Scientist: The target is DNA polymerase III subunit chi from Profftella, possibly just one domain of it: MTNIYFHSNISNKLIYTCKLVRKLIKKNNIILLNKNSKQQKEFDIALWSFSITDFLPHVSIKNIYANITPIILITETDIKNNNILTCYDTLINVSNVIPKNFTNFKNIFEIISTNEIDKIFGRNRYRFYKNSGYFLNHFKNNIN

The starting design is a 64-residue minibinder: MKKYTREEIVASFRRWLANGGKAKDGQLSYKEILEAIKTLPPEEQPIAIFEMIKAWLENRAANQ

How does it sit?

Colleague: Its three helices gather around a target loop, with binder Phe13, Trp16, Tyr30, Met52, Ile53 and Trp56 all against target Phe55. Binder Leu34 and Ile49 meet target Trp48, and the third helix also reaches target Tyr65, Pro70 and the stretch around Lys26. These structures and all effects on binding are a prediction model's informed guesses, not measurements.

Scientist: The first mutant has Y30F, F50S and L57F. Binder Tyr30 hydrogen-bonds to the target's Trp48 backbone and touches Ile52, Asp54 and Phe55. Binder Phe50 rests on target Tyr65 and Ile68, and binder Leu57 on target Pro70. Do these changes compromise recognition?

Colleague: Yes, severely, the model predicts. It finds no reliable placement. A lost hydroxyl, a lost ring or added bulk could each contribute.

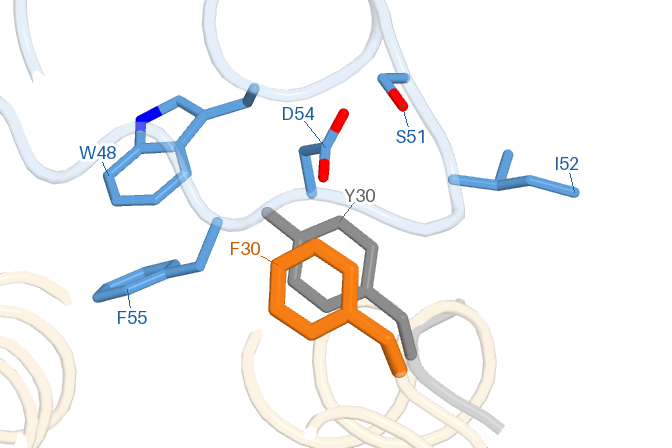
Y30F near target Trp48, Ile52, Asp54 and Phe55, with the old side chain gray, the new one orange and target residues blue. The close-ups each come from a single predicted structure, whose polar contacts are dashed; only those that persist from model to model count as bonds in the text.

Scientist: Next is R60M. Binder Arg60 hydrogen-bonds to target Asn29 and the backbones of Ile25 and Asn28, and leans on Lys26. Is predicted binding stronger or weaker?

Colleague: Much weaker, with no dependable pose. Methionine keeps a long chain but cannot donate those hydrogen bonds, which probably anchor this end.

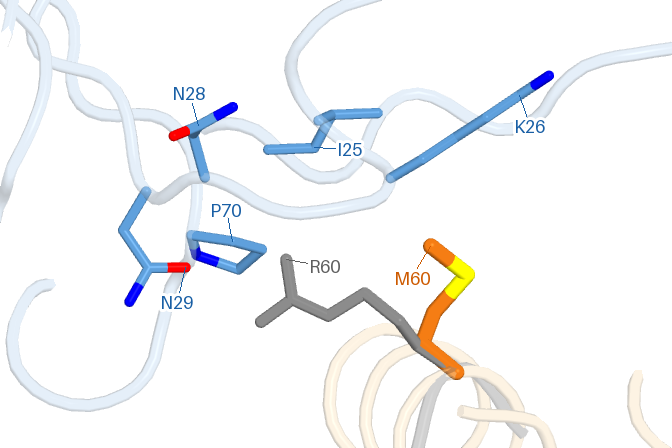
R60M, laid onto the baseline's pose, near target Ile25, Lys26, Asn28 and Asn29.

Scientist: Before I order F13W, W16Y and P46I, do they hurt binding? Binder Phe13 touches target Phe55, binder Trp16 covers target Thr53 through Phe55, and binder Pro46 grazes target Tyr65.

Colleague: Yes, predicted binding suffers, and the placement is uncertain. A larger ring at 13 might crowd target Phe55, but I can't separate the three changes.

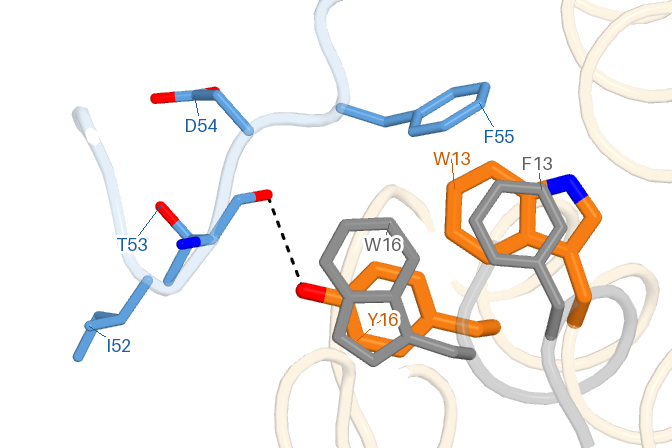
W16Y and F13W near target Thr53, Asp54 and Phe55.

Scientist: Do Y30F, F50H and R60K compromise recognition? The old residues reach target Trp48 and the Phe55 loop, Tyr65 and Ile68, and the Asn28 region, respectively.

Colleague: Yes, predicted recognition drops, without a trustworthy pose. Lysine keeps the charge but may not reproduce arginine's spread of hydrogen bonds, though the other changes could matter too.

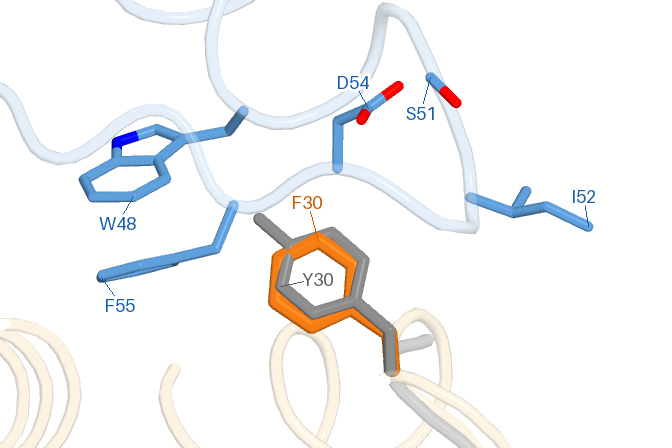
Y30F near target Trp48, Ile52, Asp54 and Phe55.

Scientist: Binder Gly21, in a loop, only brushes target Thr53. Pick the word for G21N: stronger or weaker?

Colleague: Stronger, in the prediction. The asparagine hydrogen-bonds to the target's Thr53 backbone, so its amide likely supplies a polar partner that glycine lacks. This becomes the baseline.

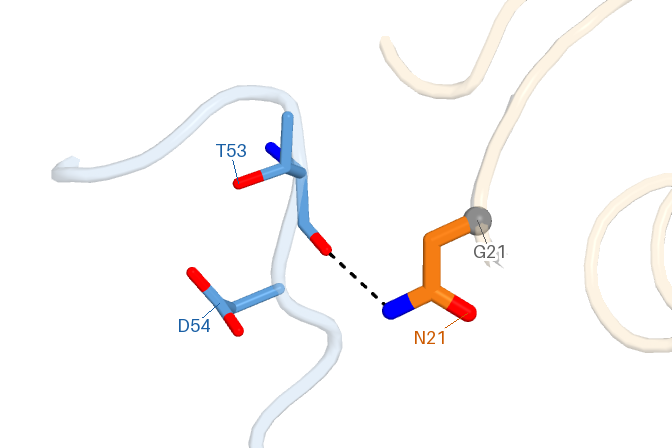
G21N beside target Thr53 and Asp54.

Scientist: Would F50W, W56R and R60F hurt? Binder Phe50 and Arg60 sit as before. Binder Trp56 lies against target Ile25, Phe55, Pro57 and Pro70, and hydrogen-bonds to the Phe55 backbone.

Colleague: Yes, predicted binding suffers badly, and no convincing pose emerges. Plausibly the chemistry is backwards, with a charge on a greasy patch and a nonpolar ring facing hydrogen-bond acceptors.

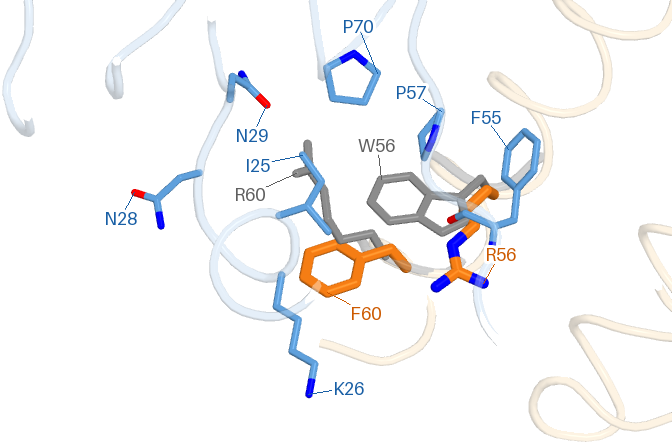
W56R and R60F, laid onto the baseline's pose, near target Ile25, Asn28, Phe55 and Pro57.

Scientist: Now W16Y, Y30L and F50H. Binder Trp16 and Tyr30 flank the target's Phe55 loop, Tyr30 also bonds to the target's Trp48 backbone, and binder Phe50 meets target Tyr65 and Ile68. Is recognition compromised?

Colleague: No, predicted recognition improves greatly, making this the baseline. Binder Tyr16 hydrogen-bonds to the target's Thr53 backbone, while binder Asn21 gives up that bond and pairs with target Asp54. Binder Leu30 nestles against target Thr53, Asp54 and Phe55, with no bond to Trp48, and binder His50 keeps phenylalanine's partners.

Smaller side chains may let the target loop settle better. Yet W16Y and F50H each appear in a weaker mutant too, so context seems to matter, and no single change gets the credit.

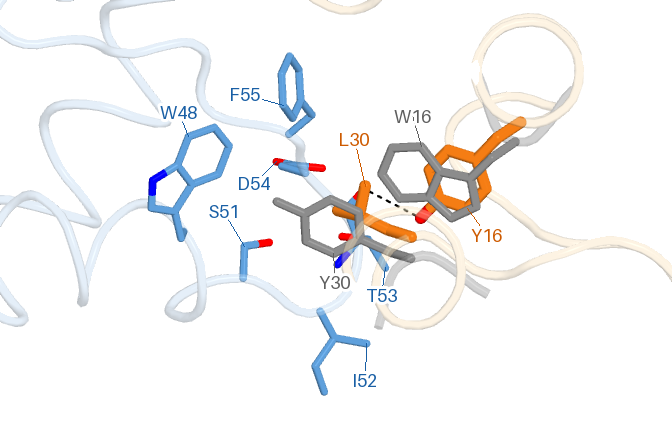
Y30L and W16Y near target Trp48, Thr53, Asp54 and Phe55.

Scientist: D25P and P41S alter binder loops, and A55V the third helix. None of the old residues holds a lasting target contact. Stronger or weaker?

Colleague: Neither, they're predicted about equal. The replacements also stay off the target, which likely explains it. The baseline stands.

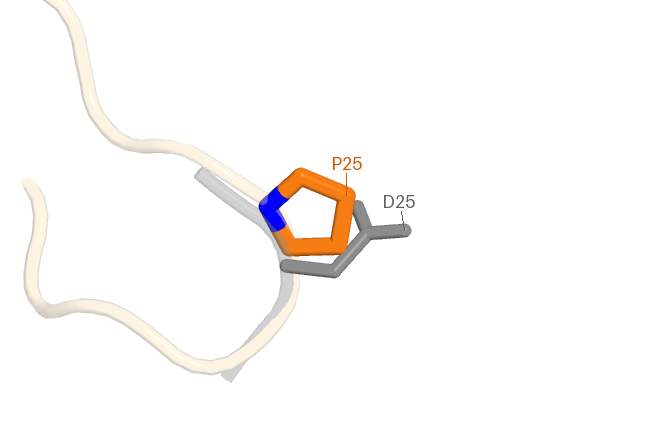
D25P, with no target residue near enough to draw.

Scientist: Before I order L30N, I53L and Q64Y, do they hurt? Binder Leu30 touches target Thr53 through Phe55, and binder Ile53 meets target Phe55, Pro57 and Thr69. In this baseline, binder Gln64 hydrogen-bonds to the target's Lys26 backbone.

Colleague: Yes, the predicted loss is large, and the pose is unresolved. Added polarity at 30, different branching at 53 or the missing amide at 64 could be responsible.

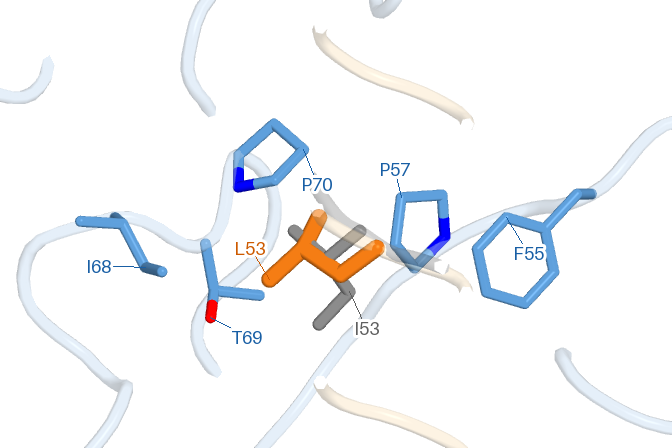
I53L near target Phe55, Pro57 and Thr69.

Scientist: Binder Ser29, in a loop, has no regular target partner. Does S29T compromise recognition?

Colleague: No, predicted recognition is essentially unaffected. Threonine finds no partner either, so its extra methyl probably has little to do. We keep serine.

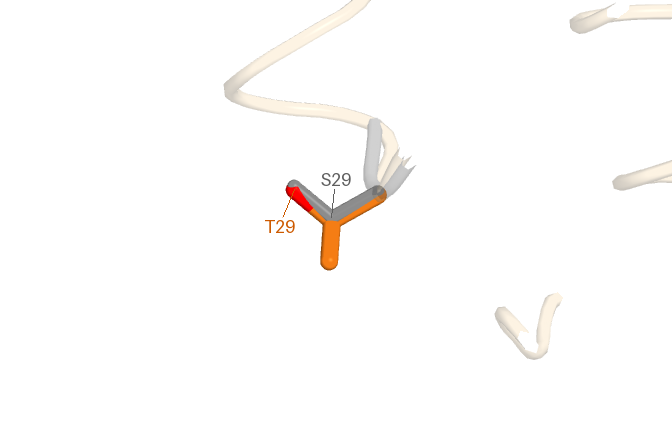
S29T, with no target residue near enough to draw.

Scientist: Binder Ile47, on the third helix, skims target Tyr65. Is I47K stronger or weaker?

Colleague: About equal, as modelled. Lysine skims it too, presumably leaving its charge in water. The baseline is unchanged.

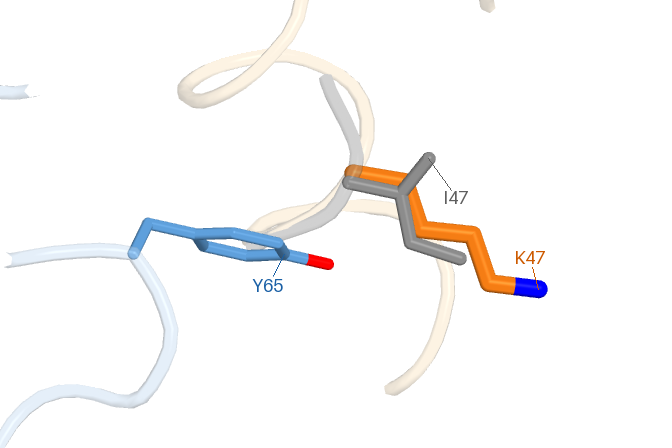
I47K beside target Tyr65.

Scientist: Would R15E, Y16W and H50F hurt? Binder Arg15 has no stable target contact, Tyr16 bonds to the target's Thr53 backbone, and binder His50 touches target Tyr65 and Ile68.

Colleague: Yes, predicted binding falls sharply. Binder Trp16 touches target Thr53 and Phe55 without the hydrogen bond, and binder Leu30 loses target Thr53. Binder Phe50 keeps the same partners, and Glu15 stays clear. I suspect the loosened hold on target Thr53, though the charge reversal or the ring at 50 may contribute.

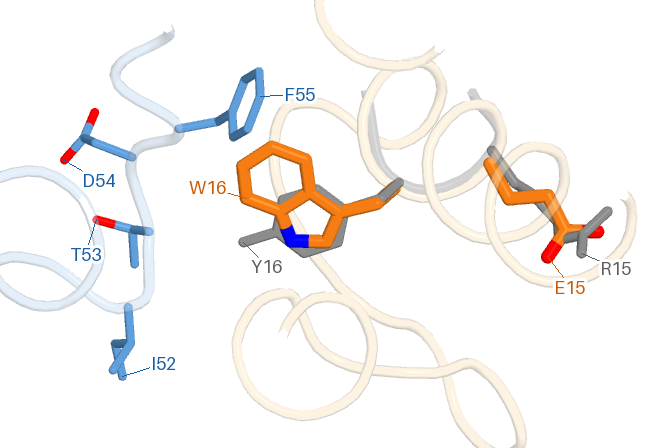
Y16W and R15E near target Thr53, Asp54 and Phe55.

Scientist: Binder Ile49 rests against target Trp48. Does I49W compromise recognition?

Colleague: Yes, heavily, according to the prediction. The new ring reaches target Trp48 and Phe55, and binder Pro46 gains packing and a backbone hydrogen bond with target Tyr65. But binder Ile53 leaves target Phe55, Pro57 and Thr69 for Ile68. The bulk seems to shift the third helix, trading central packing for contacts at the edge.

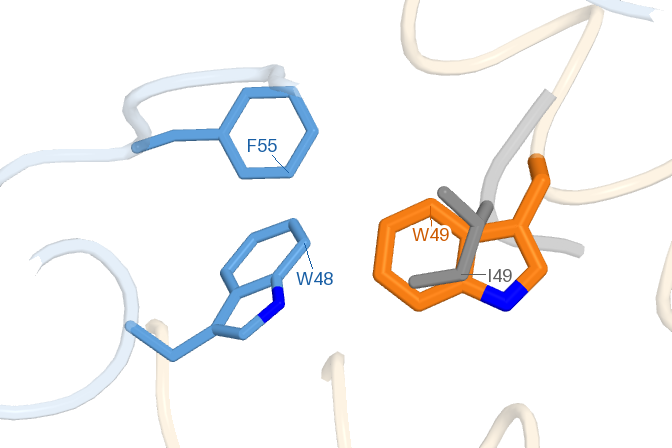
I49W near target Trp48 and Phe55.

Scientist: Binder Gln27 is in a loop, without a persistent target contact. Is Q27E stronger or weaker?

Colleague: Neither, by prediction. Glutamate doesn't engage the target either, so its charge apparently matters little here. The baseline holds.

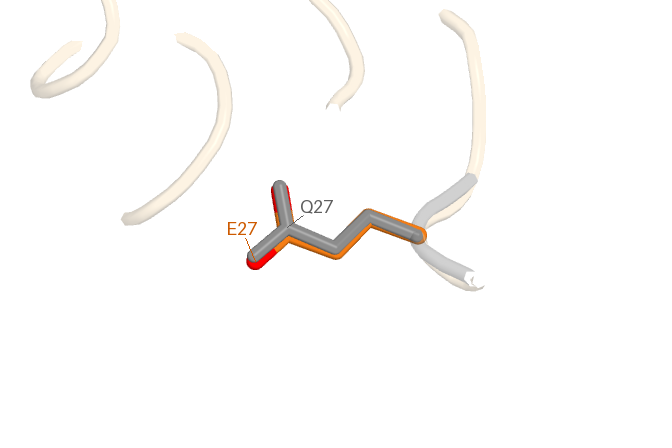
Q27E, with no target residue near enough to draw.

Scientist: Before I order N21G, L30Y and W56Y, do they hurt? Binder Asn21 bonds to target Asp54, binder Leu30 lines that same loop, and binder Trp56 spans target Ile25, Phe55, Pro57 and Pro70.

Colleague: Yes, predicted binding is far poorer, with no credible placement. Two changes restore starting residues, undoing parts of earlier gains. Tyrosine at 56 may also cover less surface and miss tryptophan's bond to the target's Phe55 backbone.

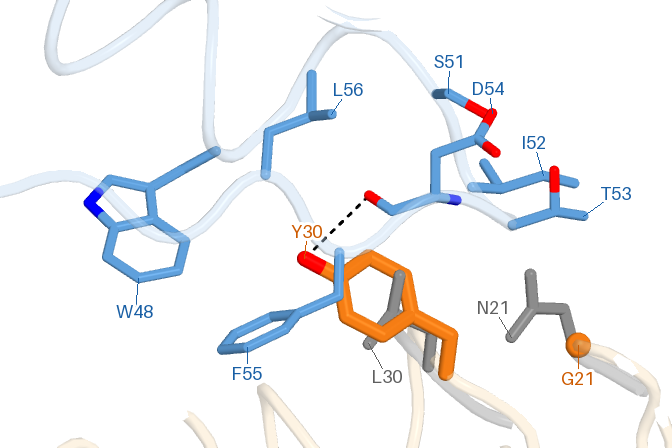
L30Y and N21G near target Trp48, Thr53, Asp54 and Phe55.

Scientist: Do N21V, L30K and R60I compromise recognition? Binder Asn21 and Leu30 hold the target's Asp54 loop, and binder Arg60 bonds to target Ile25, Asn28 and Asn29.

Colleague: Yes, greatly, in the model, which can't settle on a pose. Valine and isoleucine lack hydrogen-bonding side chains, and lysine brings charge next to target Phe55. Any of these might do it.

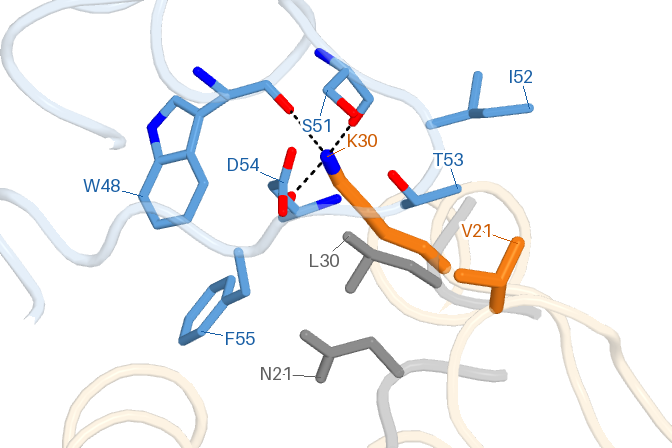
L30K and N21V near target Thr53, Asp54 and Phe55.

Scientist: Which design comes out best?

Colleague: The baseline carrying W16Y, G21N, Y30L and F50H. It has a confidently modelled interface and is predicted to bind far better than the start.

Its sequence is: MKKYTREEIVASFRRYLANGNKAKDGQLSLKEILEAIKTLPPEEQPIAIHEMIKAWLENRAANQ

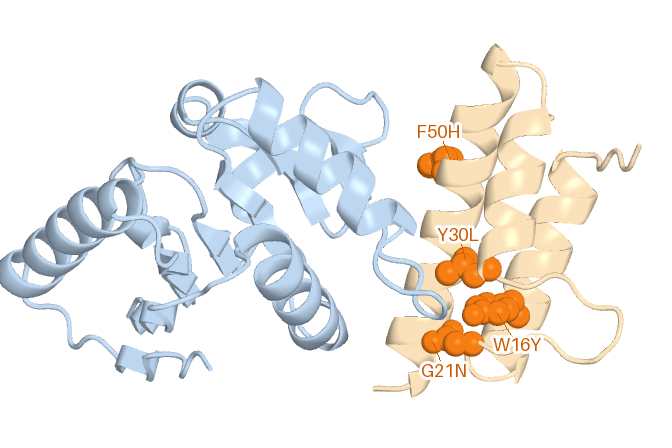
The final complex, with the target pale blue, the binder pale orange and the changed side chains as orange spheres.

Scientist: So what does this target want?

Colleague: The predictions favor a snug nonpolar cradle for target Phe55, built from binder Phe13, Leu30, Met52, Ile53 and Trp56, with that tryptophan also bonding to its backbone. Target Trp48 takes aliphatic partners at binder 34 and 49, and target Pro70 takes binder Leu57.

Around that core they favor hydrogen bonds: binder Tyr16 to the target's Thr53 backbone, binder Asn21 to target Asp54, and binder Arg60 to the target's Ile25, Asn28 and Asn29. Binder His50 fits beside target Tyr65 and Ile68, though its benefit is never isolated.

The changes tried at binder 25, 27, 29, 41, 47 and 55 look neutral. The predictions argue against tryptophan's bulk at 49 and against giving up arginine at 60. Less certainly, since those changes come in groups, they discourage polar residues at 30 and replacing Trp56.